Side chains at the interface of a nanobody and a helix-turn-helix regulator

The target is a helix-turn-helix transcriptional regulator from Erysipelothrix, or possibly one domain of it: MEEHLTIKQMRHIKGLSQESAAKSVGLSREHLGRIEKDPEQLRKVKIDTILNLVNHYGFSIGDVYFFKQ

The starting binder is a nanobody: EVQLVESGGGLVQPGGSLRLSCTTSTSDFSLYHFGWYRQAPGKQRELVASIVLRTRLMYADSMKGRFTISRDNARNTVFLEMNNLTTEDTAVYYCNAMDNRPPDNTKTYWGQGTQVTVSS

The predicted pose of the binder on its target:
Amino acid sequence: MEEHLTIKQMRHIKGLSQESAAKSVGLSREHLGRIEKDPEQLRKVKIDTILNLVNHYGFSIGDVYFFKQ
Amino acid sequence: EVQLVESGGGLVQPGGSLRLSCTTSTSDFSLYHFGWYRQAPGKQRELVASIVLRTRLMYADSMKGRFTISRDNARNTVFLEMNNLTTEDTAVYYCNAMDNRPPDNTKTYWGQGTQVTVSS
């Protein structure tokens, strides 16, 4: 069974606030909040932005759970 | 729900070693991510090490291979082995479990903390 994490879980594991994490990758806190809550918003994010965020958390894109679909 | 009790903190000289233990109330480690965090006076709590579901281990960059997180499923215990300690490692160390199950897959449980003091 593959082990995957949501973007929100990754941030919580790293111990970062939404504000701090968003700032480090050039997102607004509100945008990161939408990405964490809504799978459709996550799927619309540019791959480079997702890569930067996930790498900032110490994970790789292959670790991400995109919910269903 | 998970209850966590840390132990093993204390006073240690620079260059010394210490092993922290976190006894958990669950034997089903697959349902949780476990981690060690620390908070020094006047600083924000920070990740030290974590075990993500199954076997993924993570460490803060500042640990530089000095710390090892592990678990003993038979004893329901998560460990943090700390080597080559410096005064900058002085902090209260907390064990954390994060529930990986819906609907709130970020619900967390904290222990009360154990003090580690590195001093001559």
């Amino acid at each position: 069974m593959e082990e995957h994490l949501t973007i929100k879980q990754m941030r919580h594991i790293k111990g970062l606030s939404q504000e701090s994490a968003a700032k480090s990758v050039g997102l607004s806190r509100e945008h990161l909040g939408r990405i964490e809550k809504d799978p459709e918003q996550l799927r619309k994010v540019k791959i480079d932005t997702i890569l930067n965020l996930v790498n900032h958390y110490g994970f790789s894109i292959g670790d991400v759970y995109f919910f269903k679909q | 729900e998970v209850q966590l009790v840390e132990s093993g903190g204390g006073l240690v000289q620079p260059g010394g070693s210490l092993r922290l233990s976190c006894t958990t109330s669950t034997s089903d480690f697959s349902l949780y991510h476990f981690g060690w965090y620390r908070q020094a006076p006047g600083k924000q709590r920070e990740l030290v090490a974590s075990i993500v579901l199954r076997t993924r281990l993570m460490y803060a960059d500042s640990m530089k291979g000095r710390f090892t997180i592990s678990r003993d499923n038979a004893r329901n215990t998560v460990f943090l082995e700390m080597n080559n300690l410096t005064t900058e490692d002085t902090a209260v160390y907390y064990c954390n479990a994060m529930d990986n199950r819906p609907p709130d897959n970020t619900k967390t449980y904290w222990g009360q903390g154990t003090q580690v003091t590195v001093s001559s």

The site includes the target's N-terminal loop (M1 to T6), a helix bearing K8, Q9, H12, I13 and K14, and a later stretch around F59, D63, Y65 and F67. Numbering runs sequentially along each chain, without an antibody scheme. All structures and outcomes here come from prediction, with no affinity measured. Each candidate is compared with the parent sequence, the best design so far, and only improvements are carried forward. Substituted residues belong to the binder, and the partners they touch to the target.

Candidate 1 combines L53→F in CDR2 with M98→R in CDR3. L53 rests against target E3, and M98 against Q9 and I13. As I read the prediction, the pair is a loss for binding. No reliable pose emerges, though arginine's charge may suit the nonpolar I13 poorly.

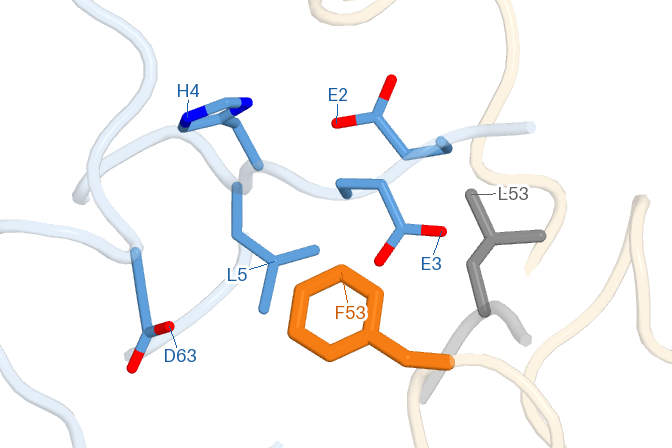
L53→F near target E3, H4 and L5, with the old side chain gray, the new one orange and target residues blue. The close-ups each come from a single predicted structure, whose polar contacts are dashed; the text counts only contacts that most of the models share.

Candidate 2 makes V52→M and M98→H. V52, in CDR2, touches target I13 and F59, sharing I13 with binder M98. Were the binder to take on both, the expected result would be a large loss of binding. The pose is uncertain, but disturbing two neighbors of I13 is a plausible cause.

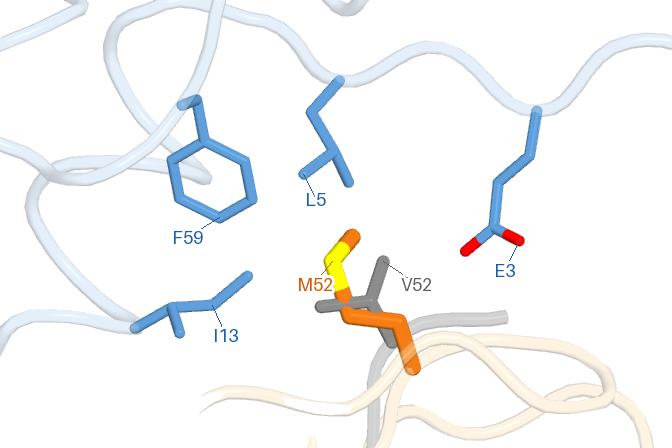
V52→M laid onto the parent's pose, near target L5, I13 and F59.

Candidate 3 carries S50→L and V52→K in CDR2, where S50 grazes target I13 and V52 meets I13 and F59. The computed call is a large loss. The new side chains cannot be placed reliably; perhaps leucine crowds the patch, or lysine brings charge where it is hard to solvate.

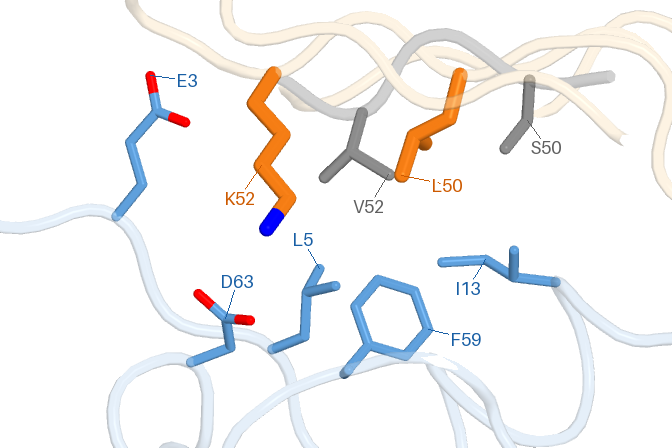
V52→K and S50→L near target I13, F59 and D63.

Candidate 4 pairs V52→I, at that same patch, with N105→D in CDR3. N105 lies against target Q9 and hydrogen-bonds to it through the backbone. The prediction: binding holds about steady. I52 keeps F59 but loses I13, and D105 finds no lasting partner, so the contacts do not explain the tolerance.

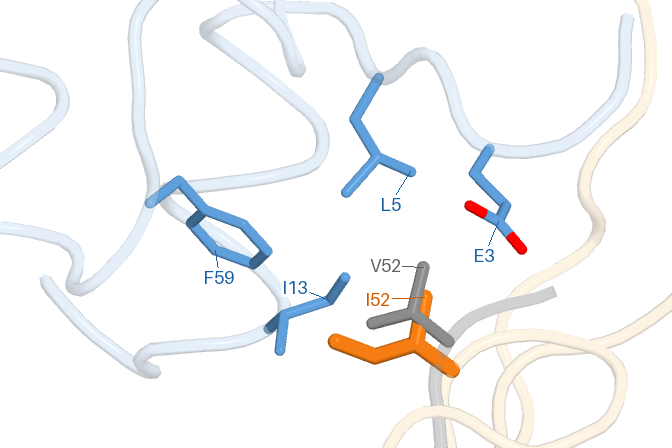
V52→I near target L5, I13 and F59.

Candidate 5 joins R54→G to N105→D. R54, in CDR2, touches target M1 and forms a salt bridge with E3, while N105 meets Q9. The pair is predicted to leave complex formation essentially unaffected. G54 has no stable contact, but D105 retains Q9 and pairs with target K68, so one salt bridge may offset the other.

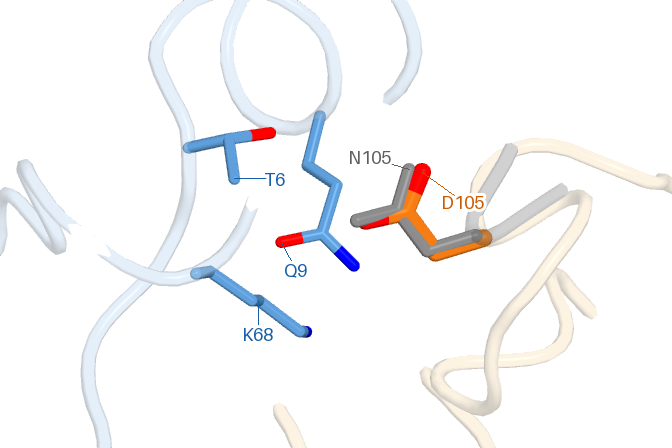
N105→D near target T6, Q9 and K68.

Candidate 6 makes S50→G and R56→I in CDR2. S50 skims target I13, while R56 bonds to the G58 backbone and pairs with D63. To my eye, the modelled outcome is a loss for binding. There is no dependable pose, but isoleucine can supply neither of arginine's polar interactions, which may be the cost.

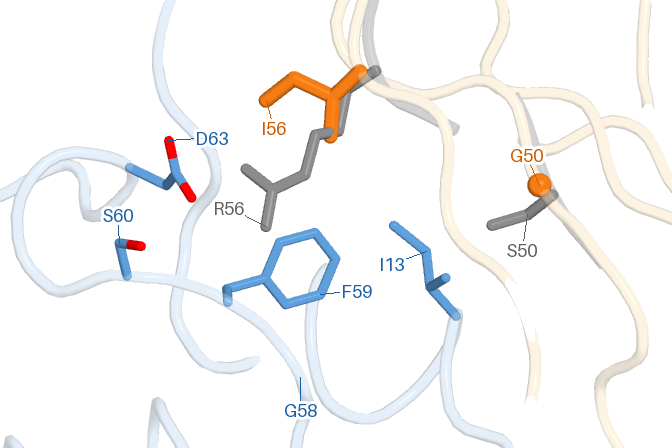
R56→I and S50→G near target I13, G58 and D63.

Candidate 7 combines N105→D with T106→V in CDR3. Both old residues touch target Q9, and T106 also meets K8 and H12. Were the binder to adopt them, predicted binding would improve, so this becomes the parent sequence. D105 trades Q9 for a salt bridge with K8, and V106 keeps threonine's partners. Binder M98 gains H12, while binder N100 loses its hydrogen bond to Q9. Charge pairing and a nonpolar side chain of threonine's size may both help, but neither is tested alone.

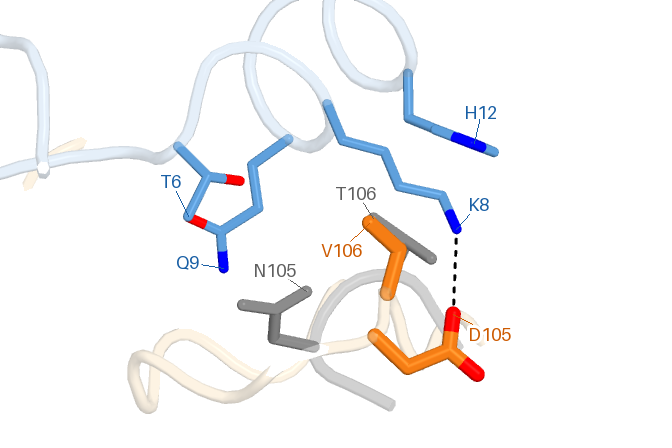
T106→V and N105→D near target K8, Q9 and H12.

Candidate 8 carries N100→S and P103→I in CDR3. Both old residues brush target Q9, and P103 also skims T6 and F67. The computed call is a gain, and both enter the parent sequence. The new residues still make only glancing contact, but binder R101 gains a backbone hydrogen bond to Q9, suggesting that the loop settles more favorably.

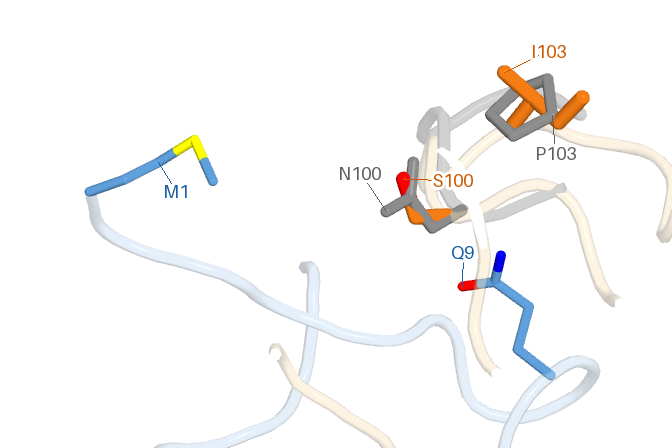
P103→I and N100→S near target M1 and Q9.

Candidate 9 makes S30→R, at a CDR1 position without a regular partner, and V52→P, beside target I13 and F59. The prediction: binding deteriorates sharply. R30 stays unengaged, and P52 touches target L5 instead of valine's partners. Binder L47 loses K14, and binder L53 loses H4 and L5. Proline's constrained backbone may distort CDR2.

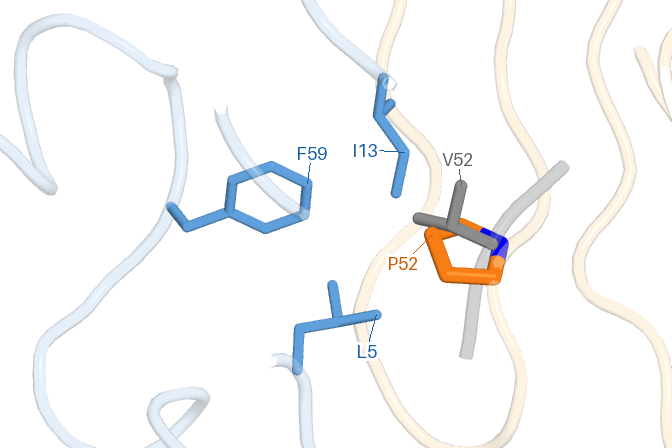
V52→P near target L5, I13 and F59.

Candidate 10 pairs R54→T with V106→D. R54 lies against target E3, and V106 against K8, Q9 and H12. The pair is expected to disfavor complex formation strongly. T54 touches M1, and D106 only grazes K8. Binder R101 loses its bond to Q9, and binder L53 its contact with D63. Aspartate probably prefers water to the surface that valine covers.

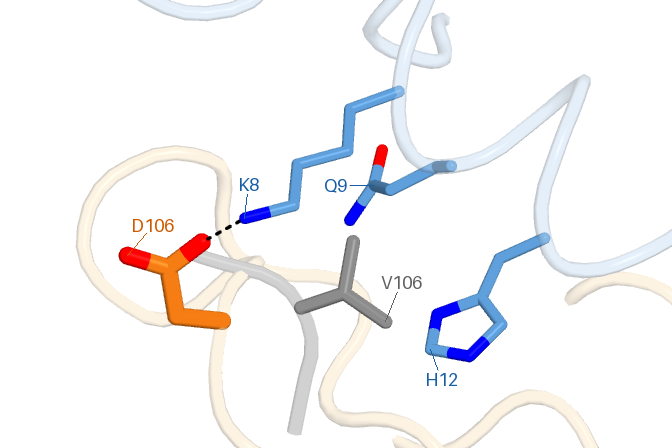
V106→D near target K8, Q9 and H12.

Candidate 11 carries R56→S and V106→L, changing the partner of target D63 and the valine on K8, Q9 and H12. As I see it, this is a predicted loss for binding. L106 keeps those neighbors and binder D104 gains a backbone bond to K8, but S56 holds on to nothing. The missing salt bridge is the likelier cause.

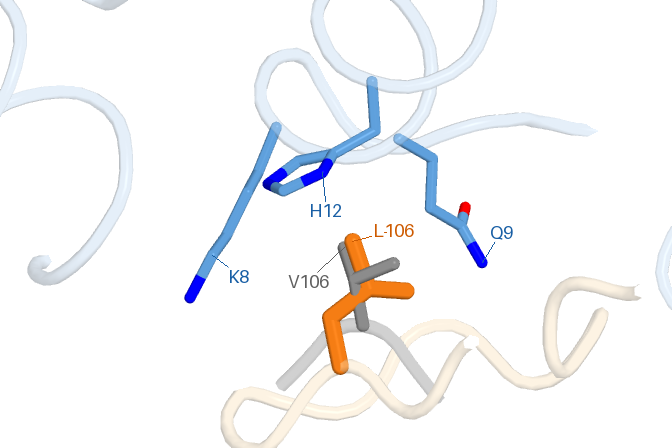
V106→L near target K8, Q9 and H12.

Candidate 12 combines V52→M, at target I13 and F59, with D99→S in CDR3, where D99 makes a backbone hydrogen bond to Q9. With both in place, modelled binding would weaken. M52 retains only F59, S99 loses the bond, and binder L53 leaves H4, L5 and D63. The longer methionine may displace CDR2.

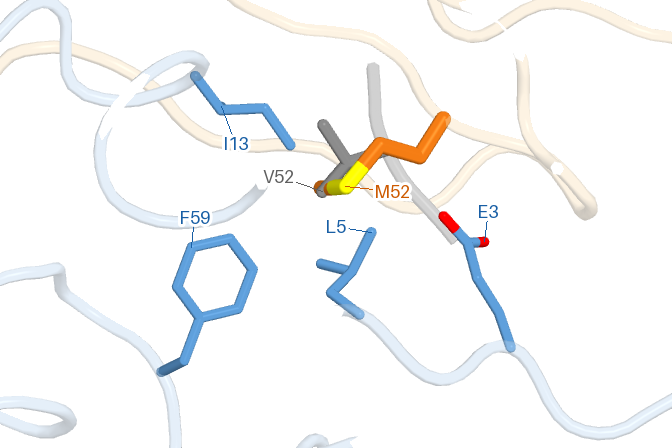
V52→M near target L5, I13 and F59.

Candidate 13 makes one CDR3 substitution, D104→Y, where aspartate scarcely reaches target K8 and F67. The computed call is a gain, and tyrosine joins the parent sequence. Y104 nestles against target T6, P39, Y65 and F67 and hydrogen-bonds to the F67 backbone. Here one substitution earns the credit, probably because its ring covers a largely nonpolar surface while its hydroxyl can satisfy a backbone group.

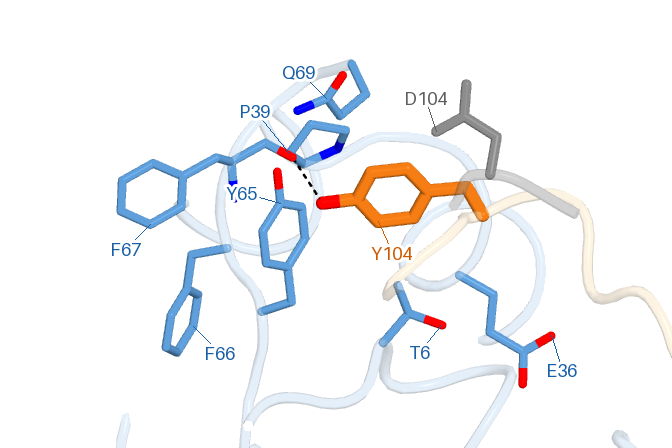
D104→Y near target T6, P39, Y65 and F67.

Candidate 14 makes M98→I and P102→S in CDR3. M98 spans target Q9, H12 and I13, and P102 rests on Y65. The prediction: binding falls below the parent's. I98 loses Q9, as does the backbone bond from binder D99. S102 exchanges Y65 for a backbone bond to Q9, and binder I103 gains packing against T6, P39 and Y65. Branched isoleucine may follow the helix less well than flexible methionine.

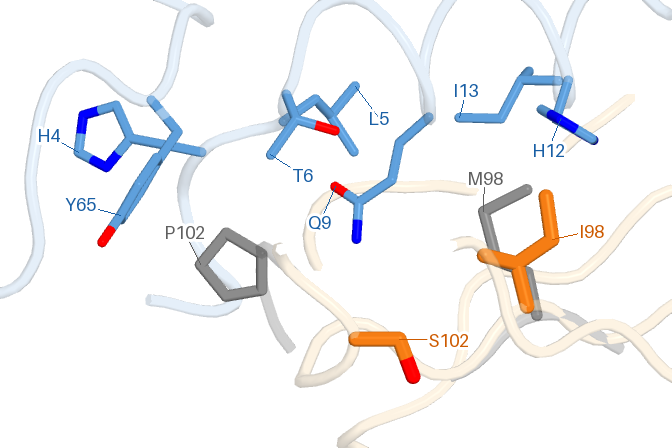
M98→I and P102→S near target Q9, H12, I13 and Y65.

Candidate 15 pairs V52→I with P102→N, altering residues that touch target I13 and F59, and Y65, respectively. The pair is predicted to disfavor complex formation. I52 adds L5, and N102 swaps Y65 for a backbone bond to Q9. Binder I103 gains packing, but binder L53 trades H4 and L5 for E2, and binder L47 loses K14. CDR2 may shift, although the earlier tolerance of V52→I leaves the cause unclear.

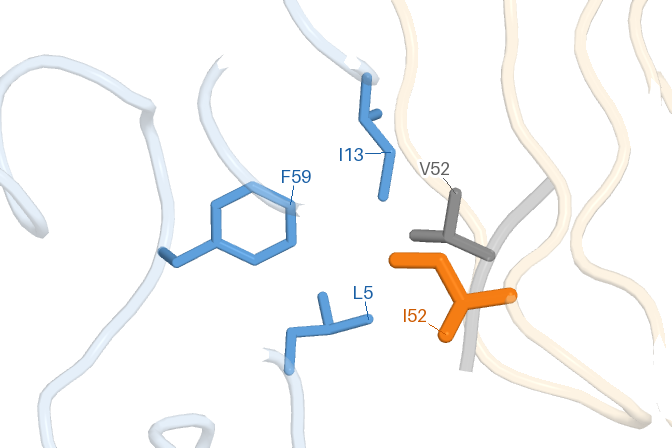
V52→I near target L5, I13 and F59.

Candidate 16 carries L57→T, at a CDR2 position with no lasting contact, and P102→S, beside target Y65. I read the computed result as a non-event for binding. T57 remains unengaged, and S102 makes a backbone bond to Q9 as binder D99 loses its own. Binder I103 picks up Y65, and binder Y104 bonds to target E40, so the exchanges may balance. This also points toward M98→I as the liability in candidate 14.

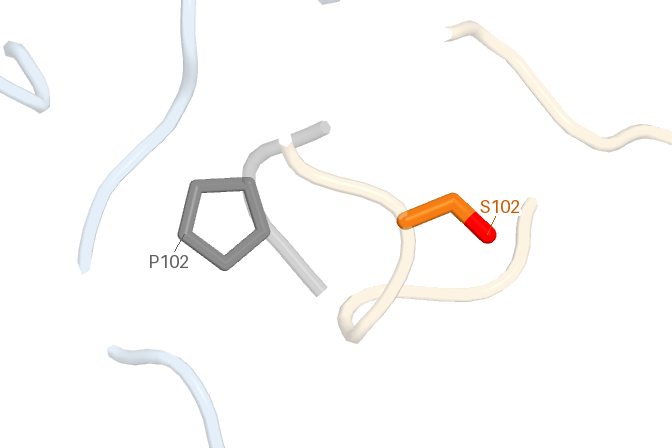
P102→S with the old binder laid onto the new pose, and no target residue close enough to draw.

Candidate 17 combines V52→L with I103→V. V52 meets target I13 and F59, while I103 makes a backbone hydrogen bond to T6. Were the binder to accept both, the expected result would be weaker binding. L52 trades I13 for E3, and V103 loses the bond. Binder L53 leaves H4 and L5, and binder R54 exchanges its E3 salt bridge for a bond to the M1 backbone. Extra bulk at position 52 may again move CDR2.

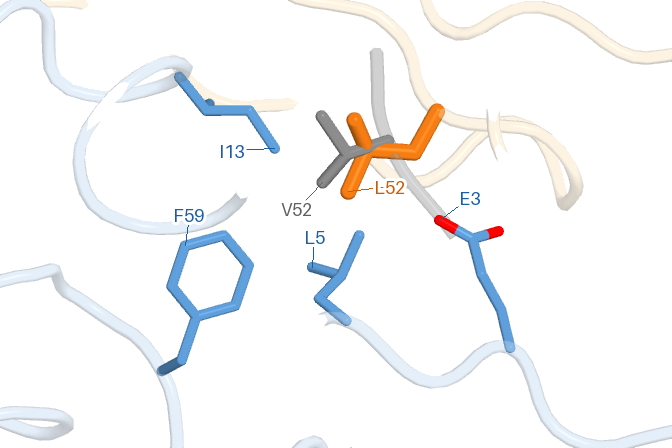
V52→L near target E3, I13 and F59.

The best design overall is candidate 13, which carries N100→S, P103→I, D104→Y, N105→D and T106→V. Its interface is confidently modelled, and its predicted binding is far better than the starting nanobody's.

Its sequence is: EVQLVESGGGLVQPGGSLRLSCTTSTSDFSLYHFGWYRQAPGKQRELVASIVLRTRLMYADSMKGRFTISRDNARNTVFLEMNNLTTEDTAVYYCNAMDSRPIYDVKTYWGQGTQVTVSS

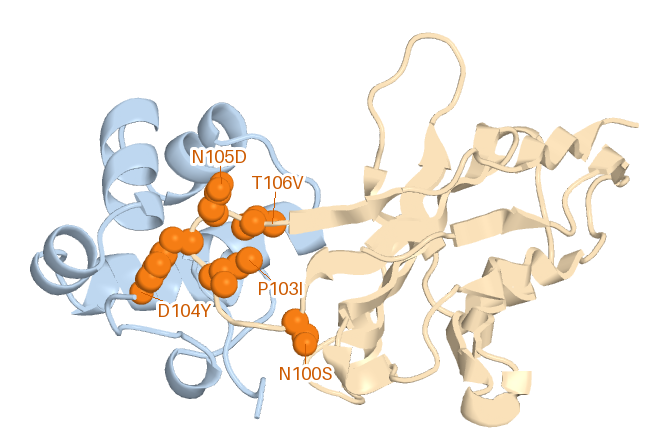
The final complex, with the target pale blue, the binder pale orange and side chains that differ from the start as orange spheres.

The predictions favor a binder that covers target I13 and F59 with closely fitting nonpolar side chains, V52, M58 and M98, flanked by L53 on the target's N-terminal loop. In the binder's framework, Y37 bonds to the I13 backbone and L47 meets K14. Binder R56 and R54 complement target D63 and E3, with R56 appearing the less dispensable. In CDR3, the predictions favor tyrosine at 104 against target P39, Y65 and F67, aspartate at 105 together with compact valine at 106, and serine at 100 with isoleucine at 103, in a loop making backbone bonds to target T6 and Q9.

They argue against charge, proline or longer side chains at binder position 52, replacing M98, removing the positive charge at 56, and placing an acid at 106. Each of these cautions rests on paired substitutions and so remains an inference.